Tuning an antibody Fv against a Spirochaetota protein

The target is a dinitrogenase iron-molybdenum cofactor biosynthesis domain-containing protein, or possibly one domain of it: MIRAIATDDKLTVSKVFGRARYFAIFKGDDSEPTFLEGTYAAEHGAGTGAAALLAGQGVQEAIGPEFGPKAQEALIQVGIALTIAKAGTSFAELVQR

The starting Fv: VH: EVQLQQSGAELVRPGALVKLSCKASGFGRFSSKVHWVKQRPEQGLELIGWISLGSGKTIYDPKFQDKASITADTSSNTAYLQLSSLTSEDTAVYYCARHNVYRLAYWGQGTTLTVSS VL: DIKMTQSPSSMSASLGESVTITCKASRDISNLLSWYQQKPWKSPKTLIYYATTLADGVPSRFSGSGSGQDYSLTISSLESDDTATYYCLQYFSKLGTFGSGTKLELK

In silico complex, binder last:
Amino acid sequence: MIRAIATDDKLTVSKVFGRARYFAIFKGDDSEPTFLEGTYAAEHGAGTGAAALLAGQGVQEAIGPEFGPKAQEALIQVGIALTIAKAGTSFAELVQR
Amino acid sequence: EVQLQQSGAELVRPGALVKLSCKASGFGRFSSKVHWVKQRPEQGLELIGWISLGSGKTIYDPKFQDKASITADTSSNTAYLQLSSLTSEDTAVYYCARHNVYRLAYWGQGTTLTVSS
Amino acid sequence: DIKMTQSPSSMSASLGESVTITCKASRDISNLLSWYQQKPWKSPKTLIYYATTLADGVPSRFSGSGSGQDYSLTISSLESDDTATYYCLQYFSKLGTFGSGTKLELK
């Protein structure tokens, strides 16, 4: 399963989903994550742009601190499951869940 | 709380085969790798290899590929290290360690293996 | 195969001093390096991961630095409890490689 975590520092969950600096991509083969640059600079539709970016990578689950209504709708539309994790939660904590 | 409980000390003869165990409490959604690490008396740490409890995939250091066999039983969350054709060079403490992002985060207490004639 | 060159192999230092241990990788490992402390008869314990990030519960007098191929662990304000052997681990490759270790003794 391919999972994405929204992050600003490559270590913890970002403060927001759609404006995250990066997305950490976990391929489920126990490799260290790879990183995509997020849609943080978009003037409009950062959350829907993030959904499209993750869909293009084959992501099946998105993990972020919250999902705005448009981001949530976009993620559902492309078949990406949503999981909420508190901003600042470390990757180490999340992978143990 | 993550815990790794290793099997007890072993005293075995040269040429024998031994199977060490490492029982892990629950595995997370992202990482399920269990590593085996060898440490000879007063020597450094050597990675033997690892197994993914999720996929069953194994990776070995080439120097251990003919010595070690790493397996797992997912129903009991237990990883195993089998060592064959034992010699005095196999006398060591063997650790299991659970990977977490960017590190080996959790370590078992170690199992002492003594190969003596 | 990624070779890790750790130095020094051993050192002595006095309480309150600062020491630095180095690890050099044979190639760029992109900060995928962690540091471990092992006291006699104990399992290793993570000090630093991702080159510079302090593990939970580790005192801030431990710090990690470096990038690319060159990495360091600095222990400031040495305490007697810091007597241990220290290892780096690169985790850039699928298996990883430990450094050879640095045995630190307090005078």

The site spans strand residues Arg3, Ile5, Phe26 and Ile63, loop residues Lys10, Leu11 and Gly28 to Pro33, and a helical stretch from Phe91 to Gln96. Binder residues carry H: or L: for the heavy or light chain, numbered sequentially along each; unprefixed residues are the target's. All structures and binding effects here are computed, not measured. Each trial is compared with the incumbent, the best design so far.

Trial 1. What happens on swapping H:His99 to Asn, where the histidine hydrogen-bonds to Glu32?

Prediction: The swap is expected to hurt. Asparagine bonds to both Ser31 and Glu32, but H:Tyr102 loses contact with Pro33, which may offset the gain.

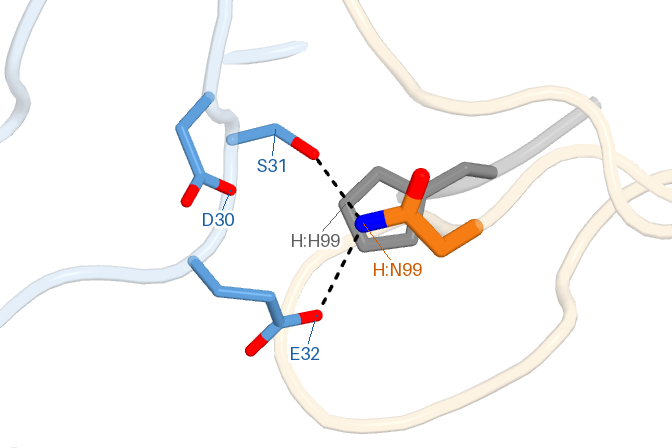
H:His99 to Asn beside Asp30, Ser31 and Glu32, with the old side chain gray, the new one orange and target residues blue. Each close-up shows one of several predicted models, with close polar atoms joined by dashes; the text counts only contacts that most of the models share.

Trial 2. What about H:Arg29 to Lys with H:His99 to Gly? The arginine forms a salt bridge with Glu61, bonds backbone to backbone with Val95, and lies against Arg97 and near the like-charged Arg3. The histidine bonds to Glu32.

Prediction: The modelled interface deteriorates sharply. No reliable binding arrangement emerges, so neither swap can be singled out.

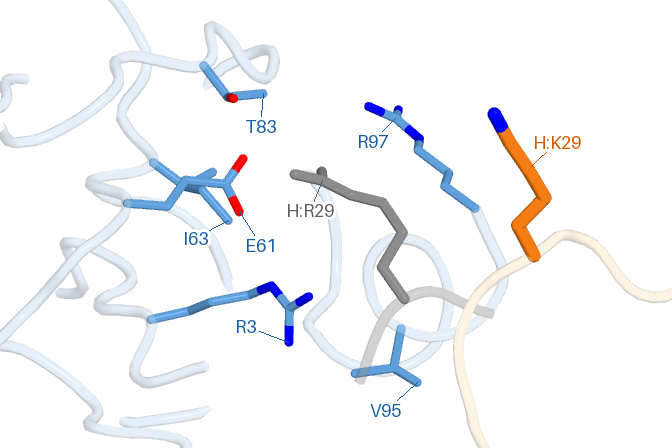
H:Arg29 to Lys near Arg3, Glu61, Val95 and Arg97, with the variant laid onto the earlier design's pose.

Trial 3. L:Tyr91 rests against Glu32. How does L:Tyr91 to Thr fare?

Prediction: It outperforms in silico and becomes the incumbent. Threonine keeps the contact and adds a hydrogen bond, probably because its shorter side chain places a hydroxyl where the carboxylate can use it. H:Tyr102 also reaches Phe91.

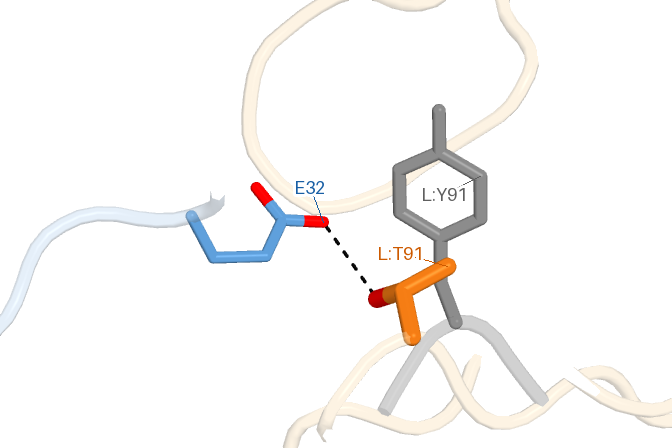
L:Tyr91 to Thr beside Glu32.

Trial 4. What follows from H:Arg29 to Ile with H:His99 to Tyr? The arginine pairs with Glu61 and makes backbone bonds to Val95 and Arg97, while the histidine touches and bonds to Glu32.

Prediction: The pair underperforms in silico. Tyrosine retains the Glu32 contacts, and isoleucine keeps the backbone bonds but loses the salt bridge. That loss may matter, though the swaps are not separated.

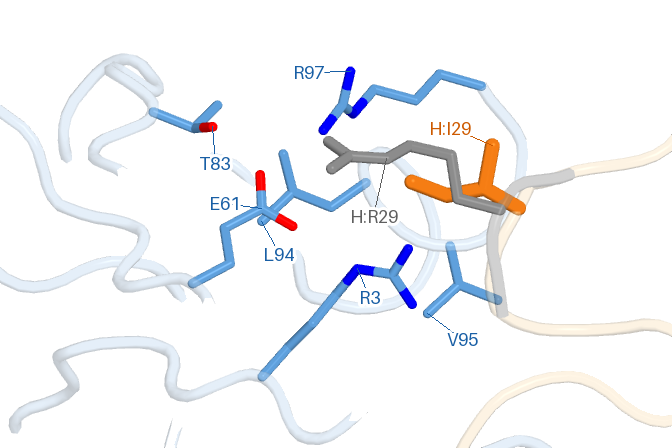
H:Arg29 to Ile near Arg3, Glu61, Val95 and Arg97.

Trial 5. H:Phe30 sits against Arg3, Phe26 and Val95, and L:Leu32 against Glu32. What do H:Phe30 to Trp and L:Leu32 to Arg do together?

Prediction: The modelled interface improves, and both are carried forward. Tryptophan extends to Ile5 and Ile63, while arginine forms a salt bridge with Glu32 and bonds to the Pro33 backbone. Fuller hydrophobic packing and complementary charge could each contribute.

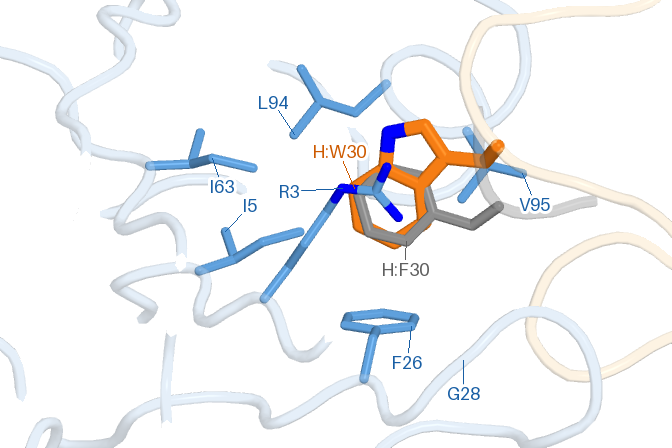
H:Phe30 to Trp among Arg3, Ile5, Phe26, Ile63 and Val95.

Trial 6. H:Lys33 only grazes Asp29 and Ser31. What is the effect of H:Lys33 to Ile?

Prediction: This is expected to hurt. Isoleucine settles against Ser31, but H:Asn100 loses its bond to the Ala92 backbone. A positive charge may suit this acidic loop better than a hydrocarbon.

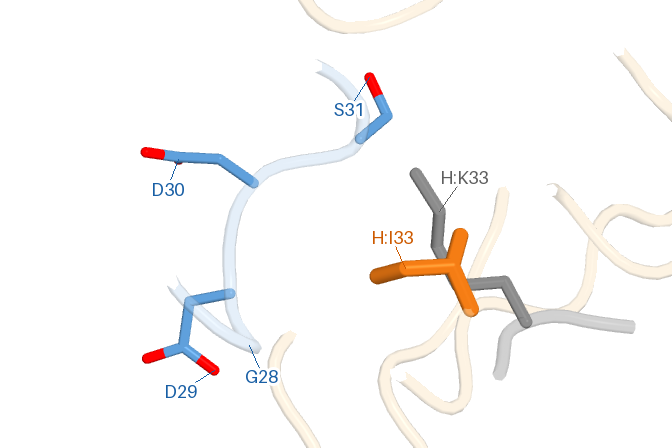
H:Lys33 to Ile beside Asp29, Asp30 and Ser31.

Trial 7. H:Trp30 contacts Arg3, Ile5, Phe26, Ile63 and Val95. What comes of H:Trp30 to Val?

Prediction: The variant underperforms in silico. Valine leaves those partners and merely brushes Gln96. It is probably too small to cover the patch that the aromatic rings reach.

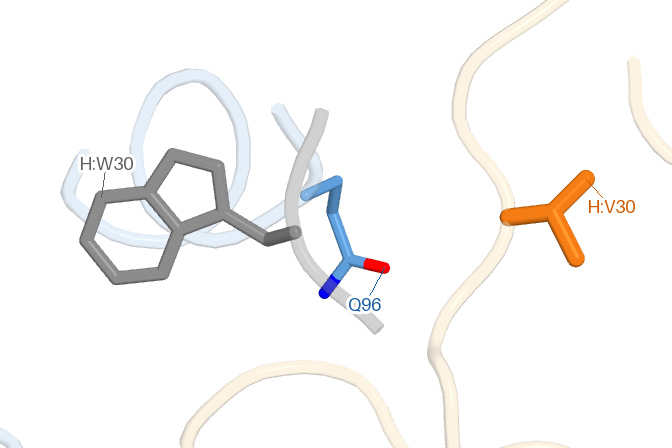
H:Trp30 to Val near Gln96, with the old binder laid onto the new pose.

Trial 8. H:Tyr106 lightly touches Gln96. Does H:Tyr106 to Phe matter?

Prediction: The modelled interface is about as good as before, and the incumbent stays. Phenylalanine makes the same faint contact, suggesting the hydroxyl adds little, although H:Val101 slips away from Phe26 and Pro33.

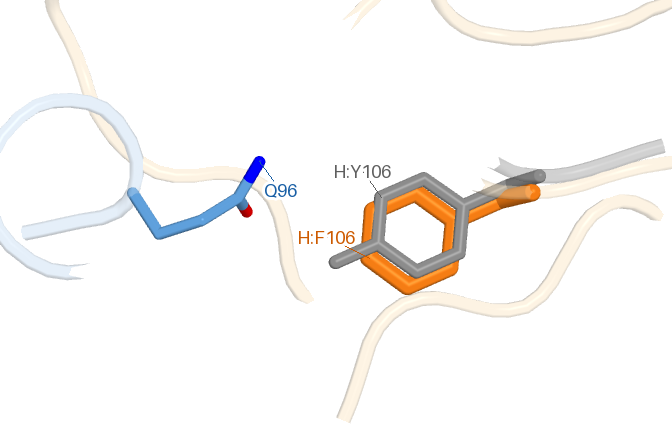
H:Tyr106 to Phe beside Gln96.

Trial 9. What about H:Arg103 to Tyr, where the arginine skims Glu32 and Ala92?

Prediction: The modelled interface deteriorates. Tyrosine skims the same residues, and H:Val101 loses Pro33. The contacts explain little, but removing a positive charge near Glu32 may be the cost.

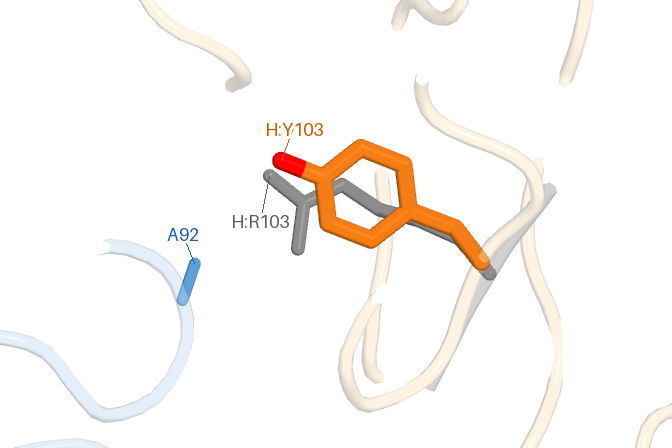
H:Arg103 to Tyr near Ala92.

Trial 10. H:Ser31 has no lasting contact with the target. How does H:Ser31 to Asn compare?

Prediction: It performs about equally in silico and is not kept. Asparagine just reaches the target's Ser31 and Val95, apparently too lightly to matter.

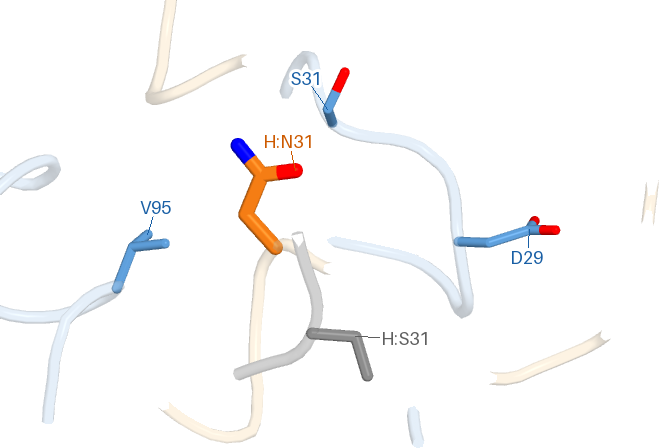
H:Ser31 to Asn near the target's Asp29, Ser31 and Val95.

Trial 11. What results from combining H:Ser31 to Ile, H:Ser32 to Arg, H:His99 to Ser and L:Ser30 to Asp? Of the old residues, only the histidine steadily engages the target, at Glu32.

Prediction: The combination is expected to help and becomes the incumbent. H:Ile31 nestles against Ser31 and Val95, H:Arg32 grazes Asp29, and L:Asp30 stays clear of the target. H:Ser99 gives up Glu32, so that bond is dispensable in this setting. H:Lys33 now rests on Asp29, and H:Tyr102 shifts its backbone bond from Glu32 to Ser31. The isoleucine's packing is a plausible contributor, but no swap is isolated.

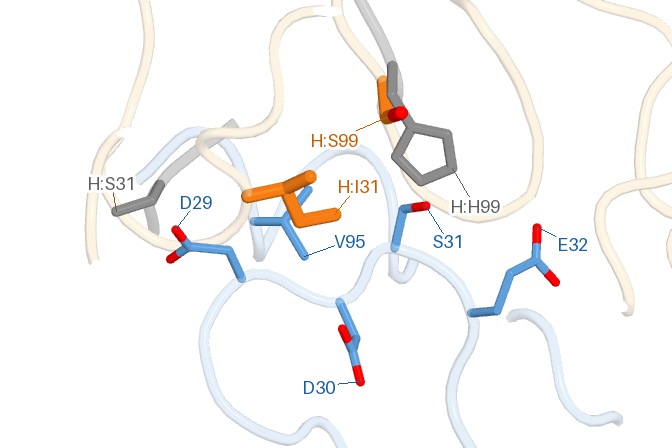
H:Ser31 to Ile and H:His99 to Ser near the target's Asp29 to Glu32 and Val95.

Trial 12. How do H:Arg29 to Leu, H:Ser52 to Asn, H:Gly54 to Pro and H:Tyr102 to Leu fare together? The arginine now only brushes Val95 and Arg97, the serine bonds to Asp29, and the glycine grazes it. The tyrosine lies against Leu11 and Pro33 and bonds to the Lys10 and Ser31 backbones.

Prediction: The set underperforms in silico by a wide margin. H:Leu29 faintly touches Arg97, H:Asn52 keeps the Asp29 bond, and H:Pro54 loses contact. H:Leu102 retains Ser31 and Pro33 and meets Glu32, but lets go of Lys10 and Leu11. Losing the tyrosine's reach and hydroxyl is a likely cause, though the other swaps may share the blame.

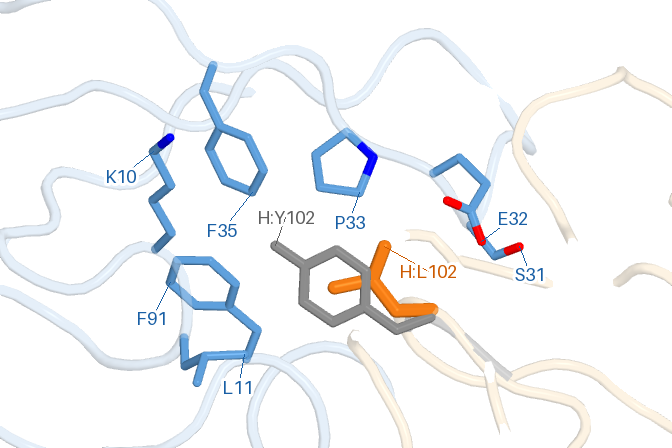
H:Tyr102 to Leu among Lys10, Leu11, Ser31, Glu32 and Pro33.

Trial 13. H:Gly26 brushes Gln96, and H:Gly54 brushes Asp29. What happens with H:Gly26 to Thr and H:Gly54 to Val?

Prediction: Little change is expected, and the incumbent remains. Threonine makes no stable contact and valine stays at the edge of Asp29, so both positions seem peripheral.

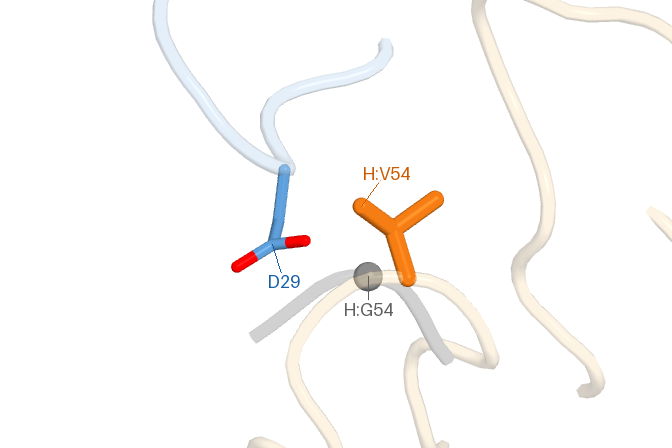
H:Gly54 to Val beside Asp29.

Trial 14. In the present incumbent, H:Tyr106 hydrogen-bonds to Gln96. What does H:Tyr106 to Phe do in this setting?

Prediction: The two designs come out roughly level in silico, and tyrosine stays. Phenylalanine rests against Gln96 without the bond, so ring contact appears to suffice.

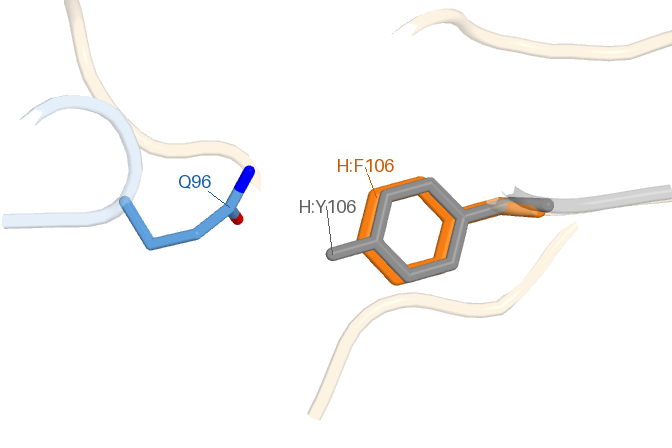
H:Tyr106 to Phe next to Gln96.

Trial 15. L:Tyr50 lies against Lys10 and Leu11. What is the effect of L:Tyr50 to Ser?

Prediction: The modelled interface deteriorates. Serine scarcely reaches Leu11, and new heavy-chain contacts with Asp29 and Asp30 do not compensate. The ring probably supplies a broad surface that this loop favors.

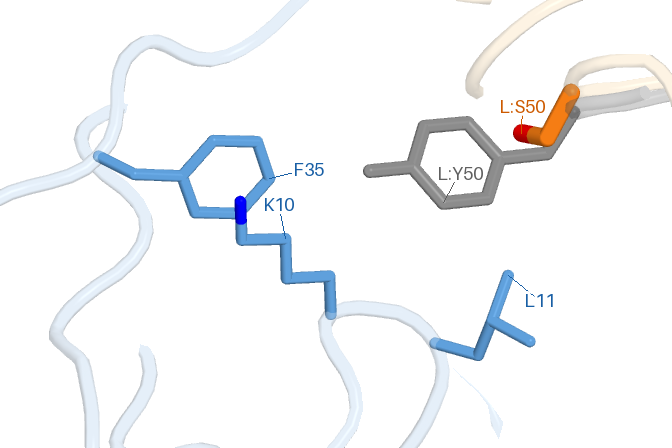
L:Tyr50 to Ser near Lys10, Leu11 and Phe35.

Trial 16. H:Asn100 touches Ala92 and bonds to its backbone. What follows from H:Asn100 to Gly?

Prediction: The swap is expected to be about neutral and is not adopted. Glycine loses Ala92 and only skims Ser31, while H:Arg32 gains a backbone bond to Asp29. Either the old contact matters little or the new one offsets it.

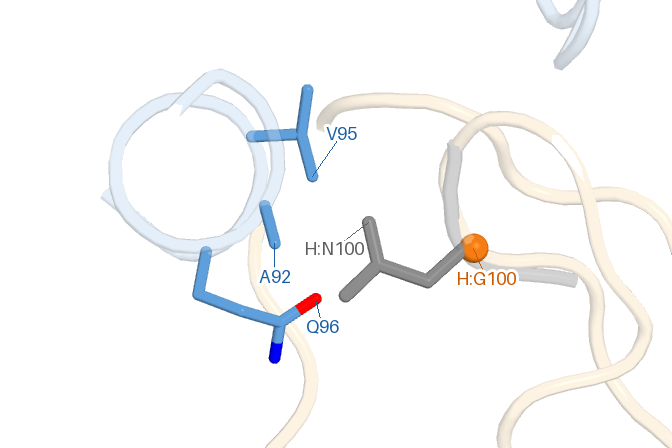
H:Asn100 to Gly near Ala92, Val95 and Gln96.

The best design overall comes from trial 11 and also carries the swaps of trials 3 and 5. It far outperforms the start in silico, with a confidently modelled interface: VH: EVQLQQSGAELVRPGALVKLSCKASGFGRWIRKVHWVKQRPEQGLELIGWISLGSGKTIYDPKFQDKASITADTSSNTAYLQLSSLTSEDTAVYYCARSNVYRLAYWGQGTTLTVSS VL: DIKMTQSPSSMSASLGESVTITCKASRDIDNRLSWYQQKPWKSPKTLIYYATTLADGVPSRFSGSGSGQDYSLTISSLESDDTATYYCLQTFSKLGTFGSGTKLELK

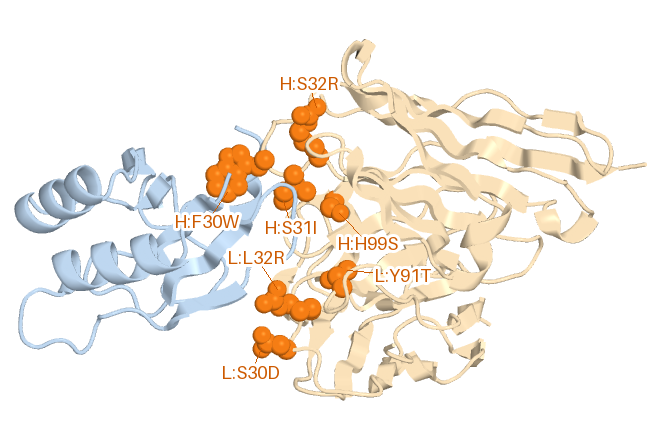
The final complex, with the target pale blue, the binder pale orange and side chains that differ from the start as orange spheres.

What does this target want from a binder? The predictions favor a large aromatic at H:30 over the patch formed by Ile5, Phe26, Ile63 and Val95, with hydrophobic H:Ile31 and H:Val101 nearby. Around Lys10, Leu11 and Pro33, they favor tyrosines at L:50 and H:102. The acidic loop suits hydrogen-bond donors and positive charges: L:Thr91 and L:Arg32 at Glu32, and H:Ser52 and H:Lys33 at Asp29. Support is most direct for L:Thr91, L:Tyr50, H:Lys33, H:Arg103 and a large residue at H:30, each tested alone.

The predictions argue against shrinking H:30 or L:50, and against trading the charge at H:33 or H:103 for a bulky neutral group. Replacing H:Arg29 or H:Tyr102 also looks risky, though both were changed only in combination. H:99 appears to depend on its surroundings, while H:26, H:54, H:100 and H:106 tolerate the swaps tried without an expected gain.